# Minibinder variants against a bacterial Nudix hydrolase domain-containing protein

The target is a Nudix hydrolase domain-containing protein from bacteria.

Target sequence: MLIKDGKILMLRRFNTGYEDGNYSFPAGHVEEGESFKQTAIREAKEEIGVDVKEEDISLAHVMHRVPLGRISVFMKAEKWEGEIRNLEPEKCDDLSWFDLDVLPKNTIPYIRKAVEGLKGGKVYSEDK

Starting binder sequence: QEEYETINLVGNLEVIDGLRYVEVNLFVYKDPDDPDYYILKIVAIDKDGNEKIKEFRGRIDIQ

The two are predicted to dock like this:
Amino acid sequence: MLIKDGKILMLRRFNTGYEDGNYSFPAGHVEEGESFKQTAIREAKEEIGVDVKEEDISLAHVMHRVPLGRISVFMKAEKWEGEIRNLEPEKCDDLSWFDLDVLPKNTIPYIRKAVEGLKGGKVYSEDK
Amino acid sequence: QEEYETINLVGNLEVIDGLRYVEVNLFVYKDPDDPDYYILKIVAIDKDGNEKIKEFRGRIDIQ
């Protein structure tokens, strides 16, 4: 998650087969030999084209998505180098800044829950 | 279990009950039986030193 001046960068899913037309964040899996911070840095570079330093990334929220058997780890950065670009246009058709207090109506429900938790100082939640 | 990654957090574990934790530690372990799964252990400590522990298993994605 990239956050600046009370706004959050979001992507609209496109042609993925899951929640297409709805807003989410860049996401990926941990690769062999990567930490969670290193995964977030690699994904930001690959999908958004920005360079984030490990010292500028922090853990923001952890969500247990119970029906799916998934743990979503939300990493936050407020500082980076480079211009934000959509580097995966085959899977994302909009990459835009939104007010943290006024997310798009078509935000994926668990994503909205994570942002609300982050704003309330909540470090953990469950999505049932 | 071997510890793969430890992340210290400062914040509330649960806002609804009004509790404020002064220290939250997240321990992440790779499942030794399945490399696609992780075991997460959350240890939260309140101002009086009481611990609350949650542990669960799942696949991880980074967002």

All structures and outcomes here are computed predictions, and none rests on a measured affinity.

## Design 1: V24M/F56V

Predicted binding after V24M/F56V is better than that of the starting binder. On binder strand 3, Met24 keeps the valine's contact with target Val123. On strand 5, the smaller Val56 still meets target His64 and Ile71 but no longer reaches Tyr124, so an aromatic ring seems unnecessary there. Either substitution could account for the gain, and both enter the working design.

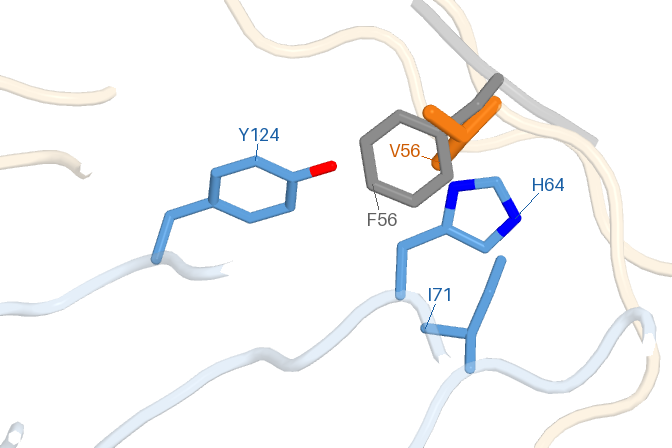
F56V beside target His64, Ile71 and Tyr124, with the old side chain gray, the new one orange and target residues blue. In every panel, a dashed line is a polar contact in that particular model; the text follows the consensus of the predictions, so the two can differ.

## Design 2: K54E/I62A

Relative to the working design, K54E/I62A is predicted to make a far poorer binder, with no reliable placement on the target. Previously, binder Lys54 forms a salt bridge with target Glu126, and binder Ile62 nestles among target Val30, Phe36, Thr39, Ala40 and Val73. Glutamate would probably repel the former partner, while alanine would leave the largely hydrophobic pocket underfilled.

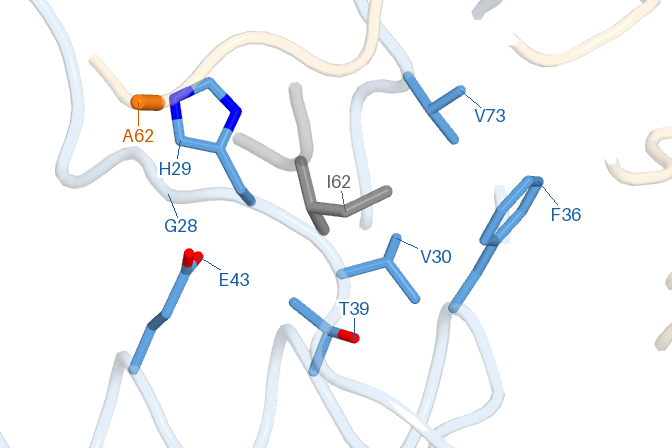
I62A, laid onto the earlier design's pose, near target Val30, Phe36, Thr39 and Val73.

## Design 3: I42A/R57N

The I42A/R57N substitutions reduce predicted affinity. Shortening Ile42 on binder strand 4 removes its packing against target Tyr124, while binder position 57 only grazes the target with either side chain. Elsewhere, binder Met24 loses target Val123 and binder Leu26 gains target Val62. Lost hydrophobic packing is a plausible cause.

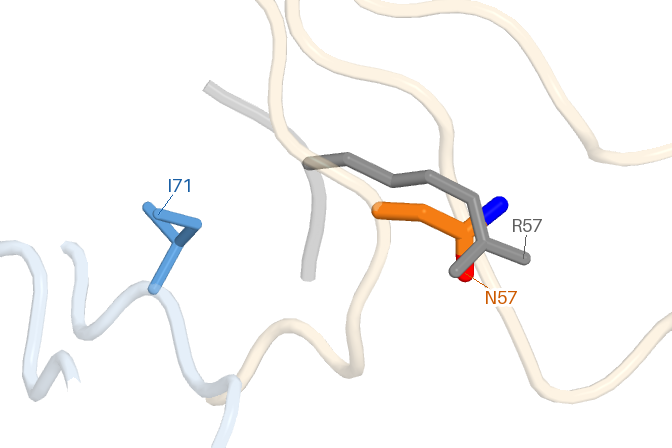
R57N shown with target Ile71.

## Design 4: I60A/I62R

Modelled binding after I60A/I62R is far worse than that of the working design, and no dependable complex emerges. Both binder isoleucines normally lean on target Phe36 from strand 5, with Ile60 also meeting target Ile71. Alanine removes nonpolar surface, and arginine would bring a long, charged group into the hydrophobic pocket, so both may contribute.

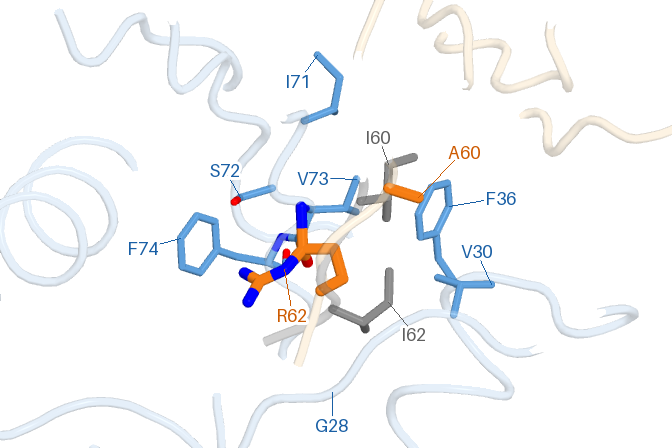
I62R and I60A with target Val30, Phe36, Ile71 and Val73.

## Design 5: E3P/D61I

Compared with the working design, E3P/D61I yields a better predicted binder. Binder loop position 3 makes no lasting contact before or after. On strand 5, Asp61 has a salt bridge to target Arg65 and a hydrogen bond to target Ser72. Ile61 trades these for packing against target Ala27 and Gly28, while still touching Ser72 and keeping backbone bonds to Ile71 and Val73.

Binder Tyr4 also gains contact with target Val30, and binder Gln63 now hydrogen-bonds to target Ser72. The aspartate's polar contacts appear dispensable, though the proline's share of the gain is unknown. Both substitutions carry forward.

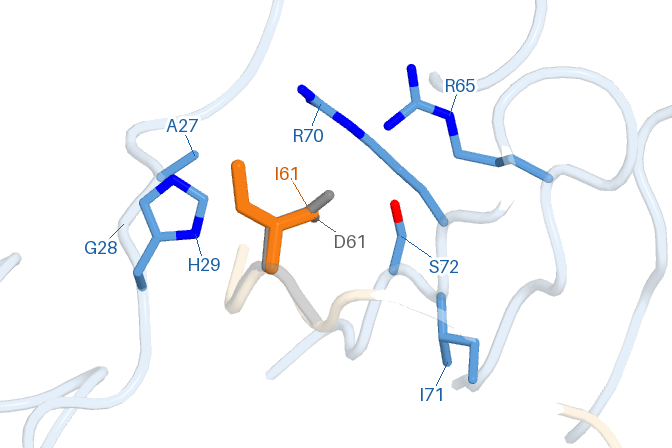
D61I among target Ala27, Gly28, Arg65 and Ser72.

## Design 6: E14K/R59K

The E14K/R59K pair is roughly neutral for predicted affinity. On binder strand 2, Glu14's salt bridges to target Lys113 and Lys122 disappear, and Lys14 bonds to the backbone of target Gly121 and Val123 instead of Tyr124. Binder Lys59 keeps the backbone bonds to target Gly69 and Ile71 without the arginine's close approach to the like charge of target Arg70. Gains and losses may cancel, and the working design is unchanged.

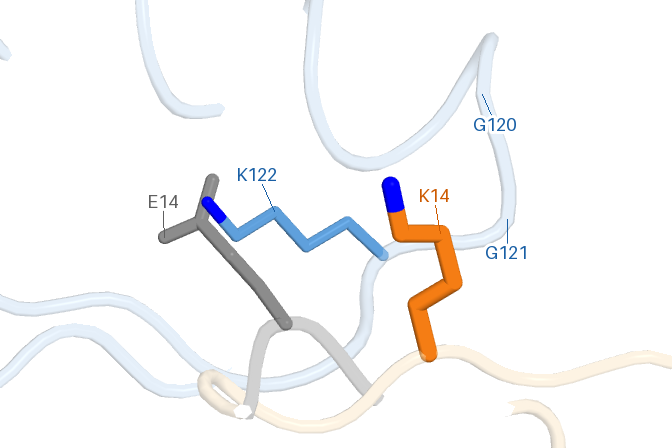
E14K near target Gly120, Gly121 and Lys122, with the old binder laid onto the new pose.

## Design 7: Y4K/I62H

Binding after Y4K/I62H is predicted to be far worse than that of the working design, and the binder's placement becomes uncertain. Beforehand, Tyr4 on binder strand 1 touches target Val30 and hydrogen-bonds to the backbone of target Glu34. Lysine may forfeit these contacts, and histidine's flat, polar ring probably suits the pocket around binder position 62 poorly.

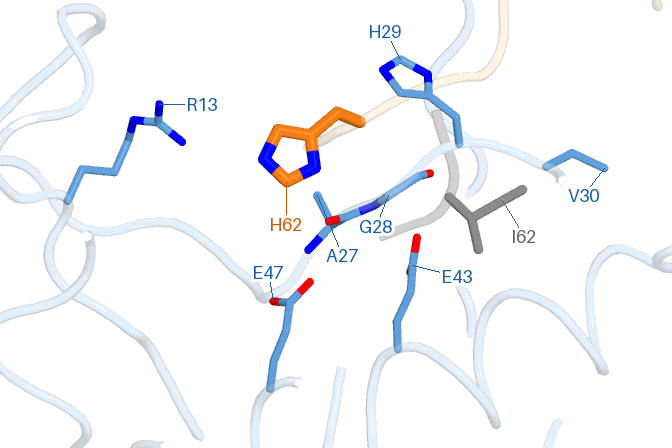
I62H, laid onto the earlier design's pose, near target Gly28, His29, Val30 and Glu43.

## Design 8: Y4F/N12Y

Against the working design, Y4F/N12Y gives a poorer predicted binder. Lacking the hydroxyl, binder Phe4 loses the hydrogen bond to target Glu34 and shifts from target Val30 to Phe36. In the binder loop, Tyr12 keeps its backbone bonds and adds packing against target Gly120 and Gly121. Binder Glu14 meanwhile loses its links to target Lys113 and Glu126, so the new packing may not repay the lost polar contacts.

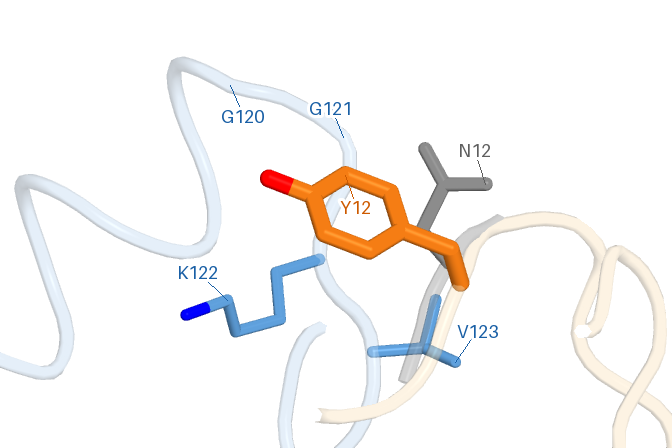
N12Y beside target Gly120, Gly121, Lys122 and Val123.

## Design 9: I16F/I60L

The I16F/I60L substitutions enhance predicted affinity. On binder strand 2, Phe16 reaches target Tyr124, where isoleucine has no stable contact. Binder Leu60 stays against target Phe36, exchanges Ile71 for Val73 and adds a backbone hydrogen bond to target His29.

Backbone pairing with target Gly121 and Val123 also passes from binder Asn12 to Glu14. The added aromatic contact, a better fit on strand 5, or both could explain the gain. The pair joins the working design.

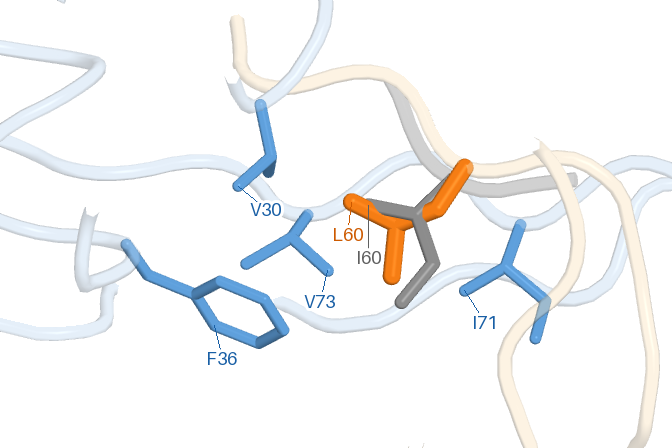
I60L among target Val30, Phe36, Ile71 and Val73.

## Design 10: E5P/I62V

Computed binding after E5P/I62V falls far below that of the working design. Binder Glu5 lies against target Ser35 and Phe36 and hydrogen-bonds to the latter's backbone. Proline does neither and may distort strand 1. Binder Val62, one carbon smaller than isoleucine, stays in the pocket but loses target Val30 and Val73. Both substitutions thin the same patch, so their effects cannot be separated.

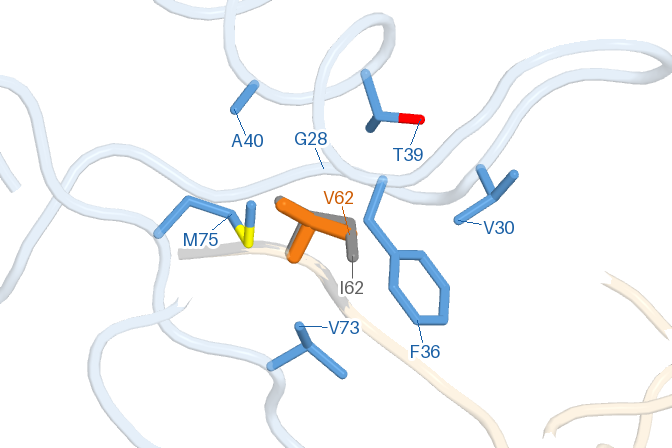
I62V with target Val30, Phe36, Thr39, Ala40 and Val73.

## Design 11: K30M/Y38R

Relative to the working design, K30M/Y38R is expected to make a poorer binder. Binder position 30, on strand 3, has no persistent contact in either form. On strand 4, Tyr38 brushes target Val30 and Ile71, and Arg38 brushes only the latter. Binder Tyr4's packing with target Glu34 and binder Glu14's salt bridge to target Lys122 lapse, but contacts at the substituted sites do not explain the result.

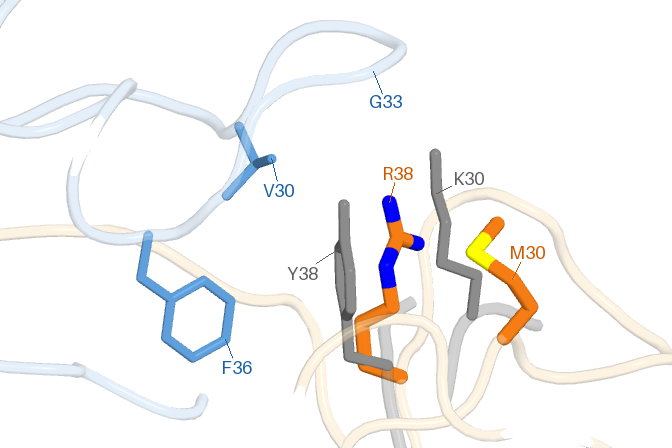
Y38R and K30M with target Val30, Gly33 and Phe36.

## Design 12: Y4L/L26Y

The Y4L/L26Y pair sharply reduces predicted affinity. Binder Leu4 loses the tyrosine's packing and hydrogen bond with target Glu34. On strand 3, Tyr26 presses against target Leu59 and Val62, which leucine only skims, and bonds to the backbone of target Val123. Binder Glu14, Val15 and Arg20 lose interactions along target residues 120 to 123, suggesting that the larger ring unsettles this region.

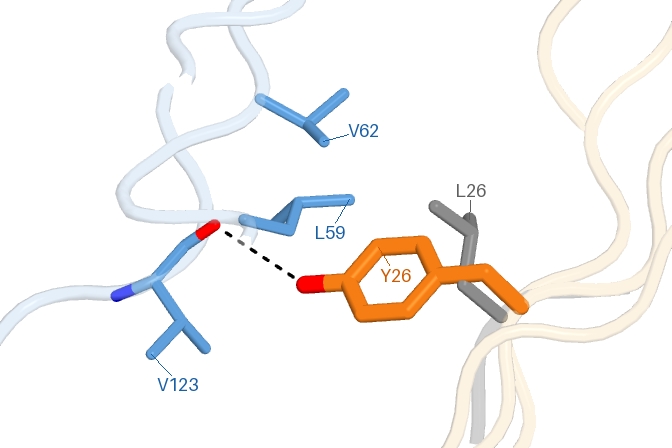
L26Y beside target Leu59, Val62 and Val123.

## Design 13: L9M/Y38L

Predicted binding after L9M/Y38L is far worse than that of the working design. On binder strand 1, Met9 touches target Leu59 and Val123 just as leucine does, and binder Leu38 remains peripheral. Binder Tyr4 stops packing against target Glu34. Flexible methionine may fit less snugly, but these small contact changes do not account for so large a drop.

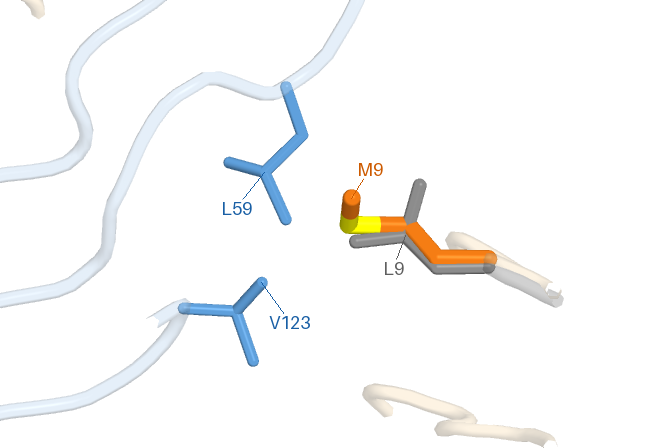
L9M with target Leu59 and Val123.

## Design 14: N12D/I61E

Compared with the working design, N12D/I61E gives a roughly equivalent predicted binder and is not adopted. Binder Asp12 gives up only a faint contact with target Gly121. Binder Glu61 rests against target His29 instead of Ala27, Gly28 and Ser72, keeping its backbone bonds to target Ile71 and Val73. This suggests that position 61 does not require a hydrophobic side chain.

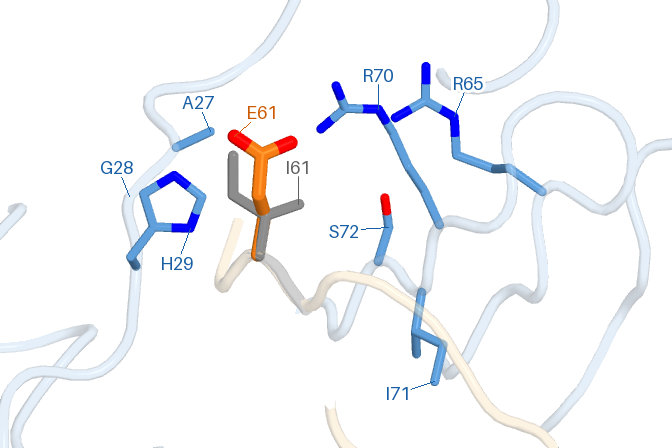
I61E near target Ala27, Gly28, His29 and Ser72.

## Design 15: L13K/L60F

The L13K/L60F substitutions greatly reduce modelled affinity. On binder strand 2, Lys13 still touches target Val123 but brings a charge to that nonpolar contact. Binder Phe60 retains target Phe36 and Val73 and adds Ile71. Extra contact need not mean a better fit: the ring may crowd the site, or the lysine may be costly to shield from water.

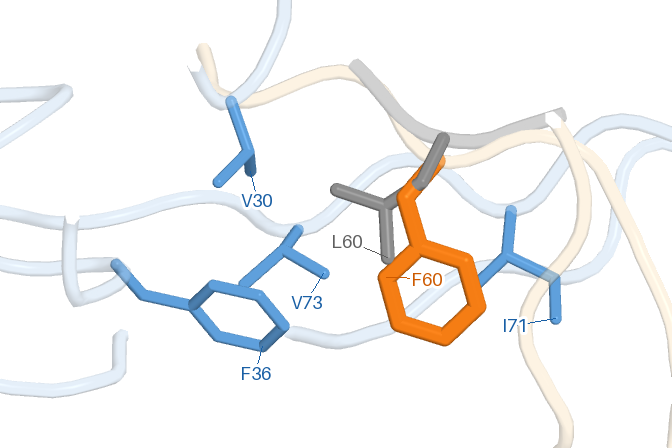
L60F among target Val30, Phe36, Ile71 and Val73.

## Design 16: E14L/F16L

Binding after E14L/F16L is computed to be worse than that of the working design. Binder Leu14 touches target Val123 but lacks the glutamate's salt bridge to target Lys122 and its backbone bonds to Gly121 and Val123. Binder Leu16 still reaches target Tyr124. Binder Leu13 and Val15 both leave target Val123, so strand 2 may be less well seated.

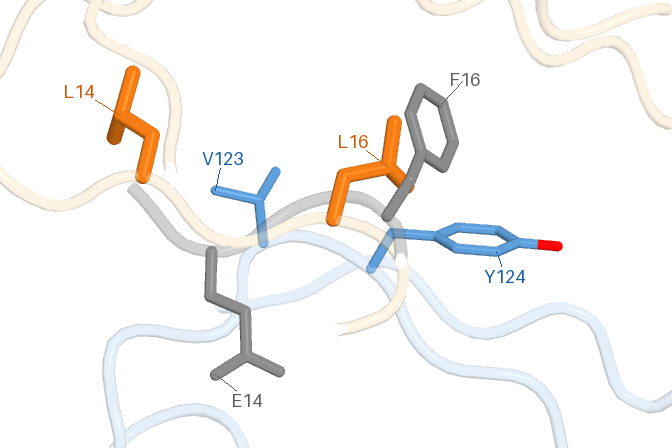
E14L and F16L near target Val123 and Tyr124, with the old binder laid onto the new pose.

## Design 17: I7W/V15W

Against the working design, I7W/V15W makes a far poorer predicted binder. On binder strand 1, Trp7 keeps the isoleucine's partners, target Phe36 and Leu59. On strand 2, Trp15 meets target Tyr124 instead of Val123. Binder Glu14 and Arg20 lose hydrogen bonds to target Val123 and Gly120 respectively, as might happen if the bulky rings push the surfaces out of alignment.

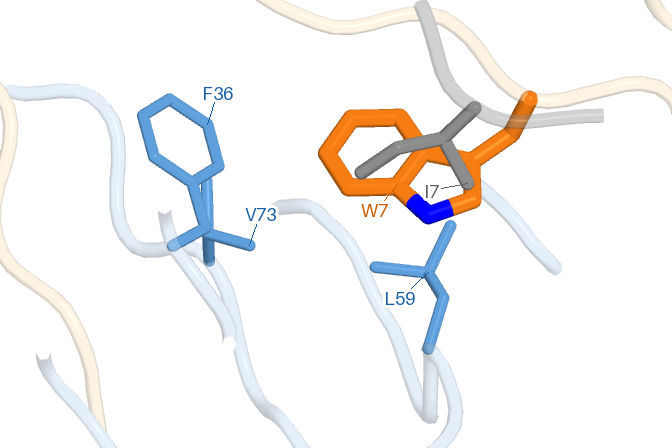
I7W beside target Phe36, Leu59 and Val73.

## Design 18: I7V/K54Y

The I7V/K54Y pair strongly reduces predicted affinity. Binder Val7 keeps target Leu59 but falls short of Phe36, and binder Tyr54 offers no lasting contact in place of the salt bridge to target Glu126. Binder Val15 and Phe16 pick up contacts around target Tyr124, apparently too little to compensate.

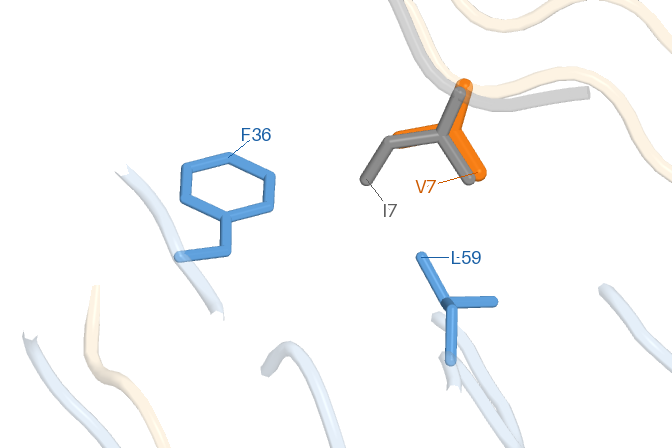
I7V with target Phe36 and Leu59.

## The best design and what the target wants

Design 9 is the best overall, carrying E3P/I16F/V24M/F56V/I60L/D61I. It has a confidently modelled interface and is predicted to bind far better than the start.

Final binder sequence: QEPYETINLVGNLEVFDGLRYVEMNLFVYKDPDDPDYYILKIVAIDKDGNEKIKEVRGRLIIQ

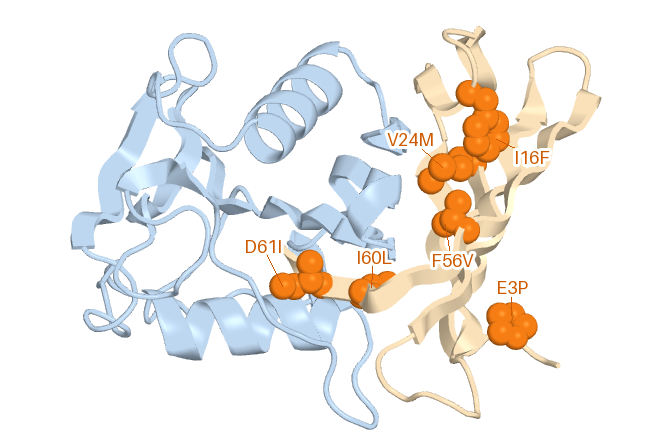
The final complex, with the target pale blue, the binder pale orange and side chains that differ from the start as orange spheres.

The predictions favor a binder whose last strand pairs with the target backbone through positions 59, 61 and 63, while medium-sized aliphatic residues meet target Phe36 and Val73. Because substitutions come in pairs, individual preferences are inferences. The most consistent is for binder Ile62: every design with Ala, Val, His or Arg there fares far worse. Leucine suits position 60, valine suffices at 56, and position 61 accepts isoleucine or glutamate.

On binder strand 1, the predictions favor Tyr4 and Glu5 for hydrogen bonding, with Ile7 and Leu9 against target Leu59. Near the end of the target chain, they favor backbone pairing at binder position 14, binder Phe16 and Ile42 against target Tyr124, and binder Lys54 opposite target Glu126. They disfavor shrinking binder positions 7, 42 or 62, placing large rings at 7, 15, 26 or 60, adding charge at 13 or 62, and putting proline at 5.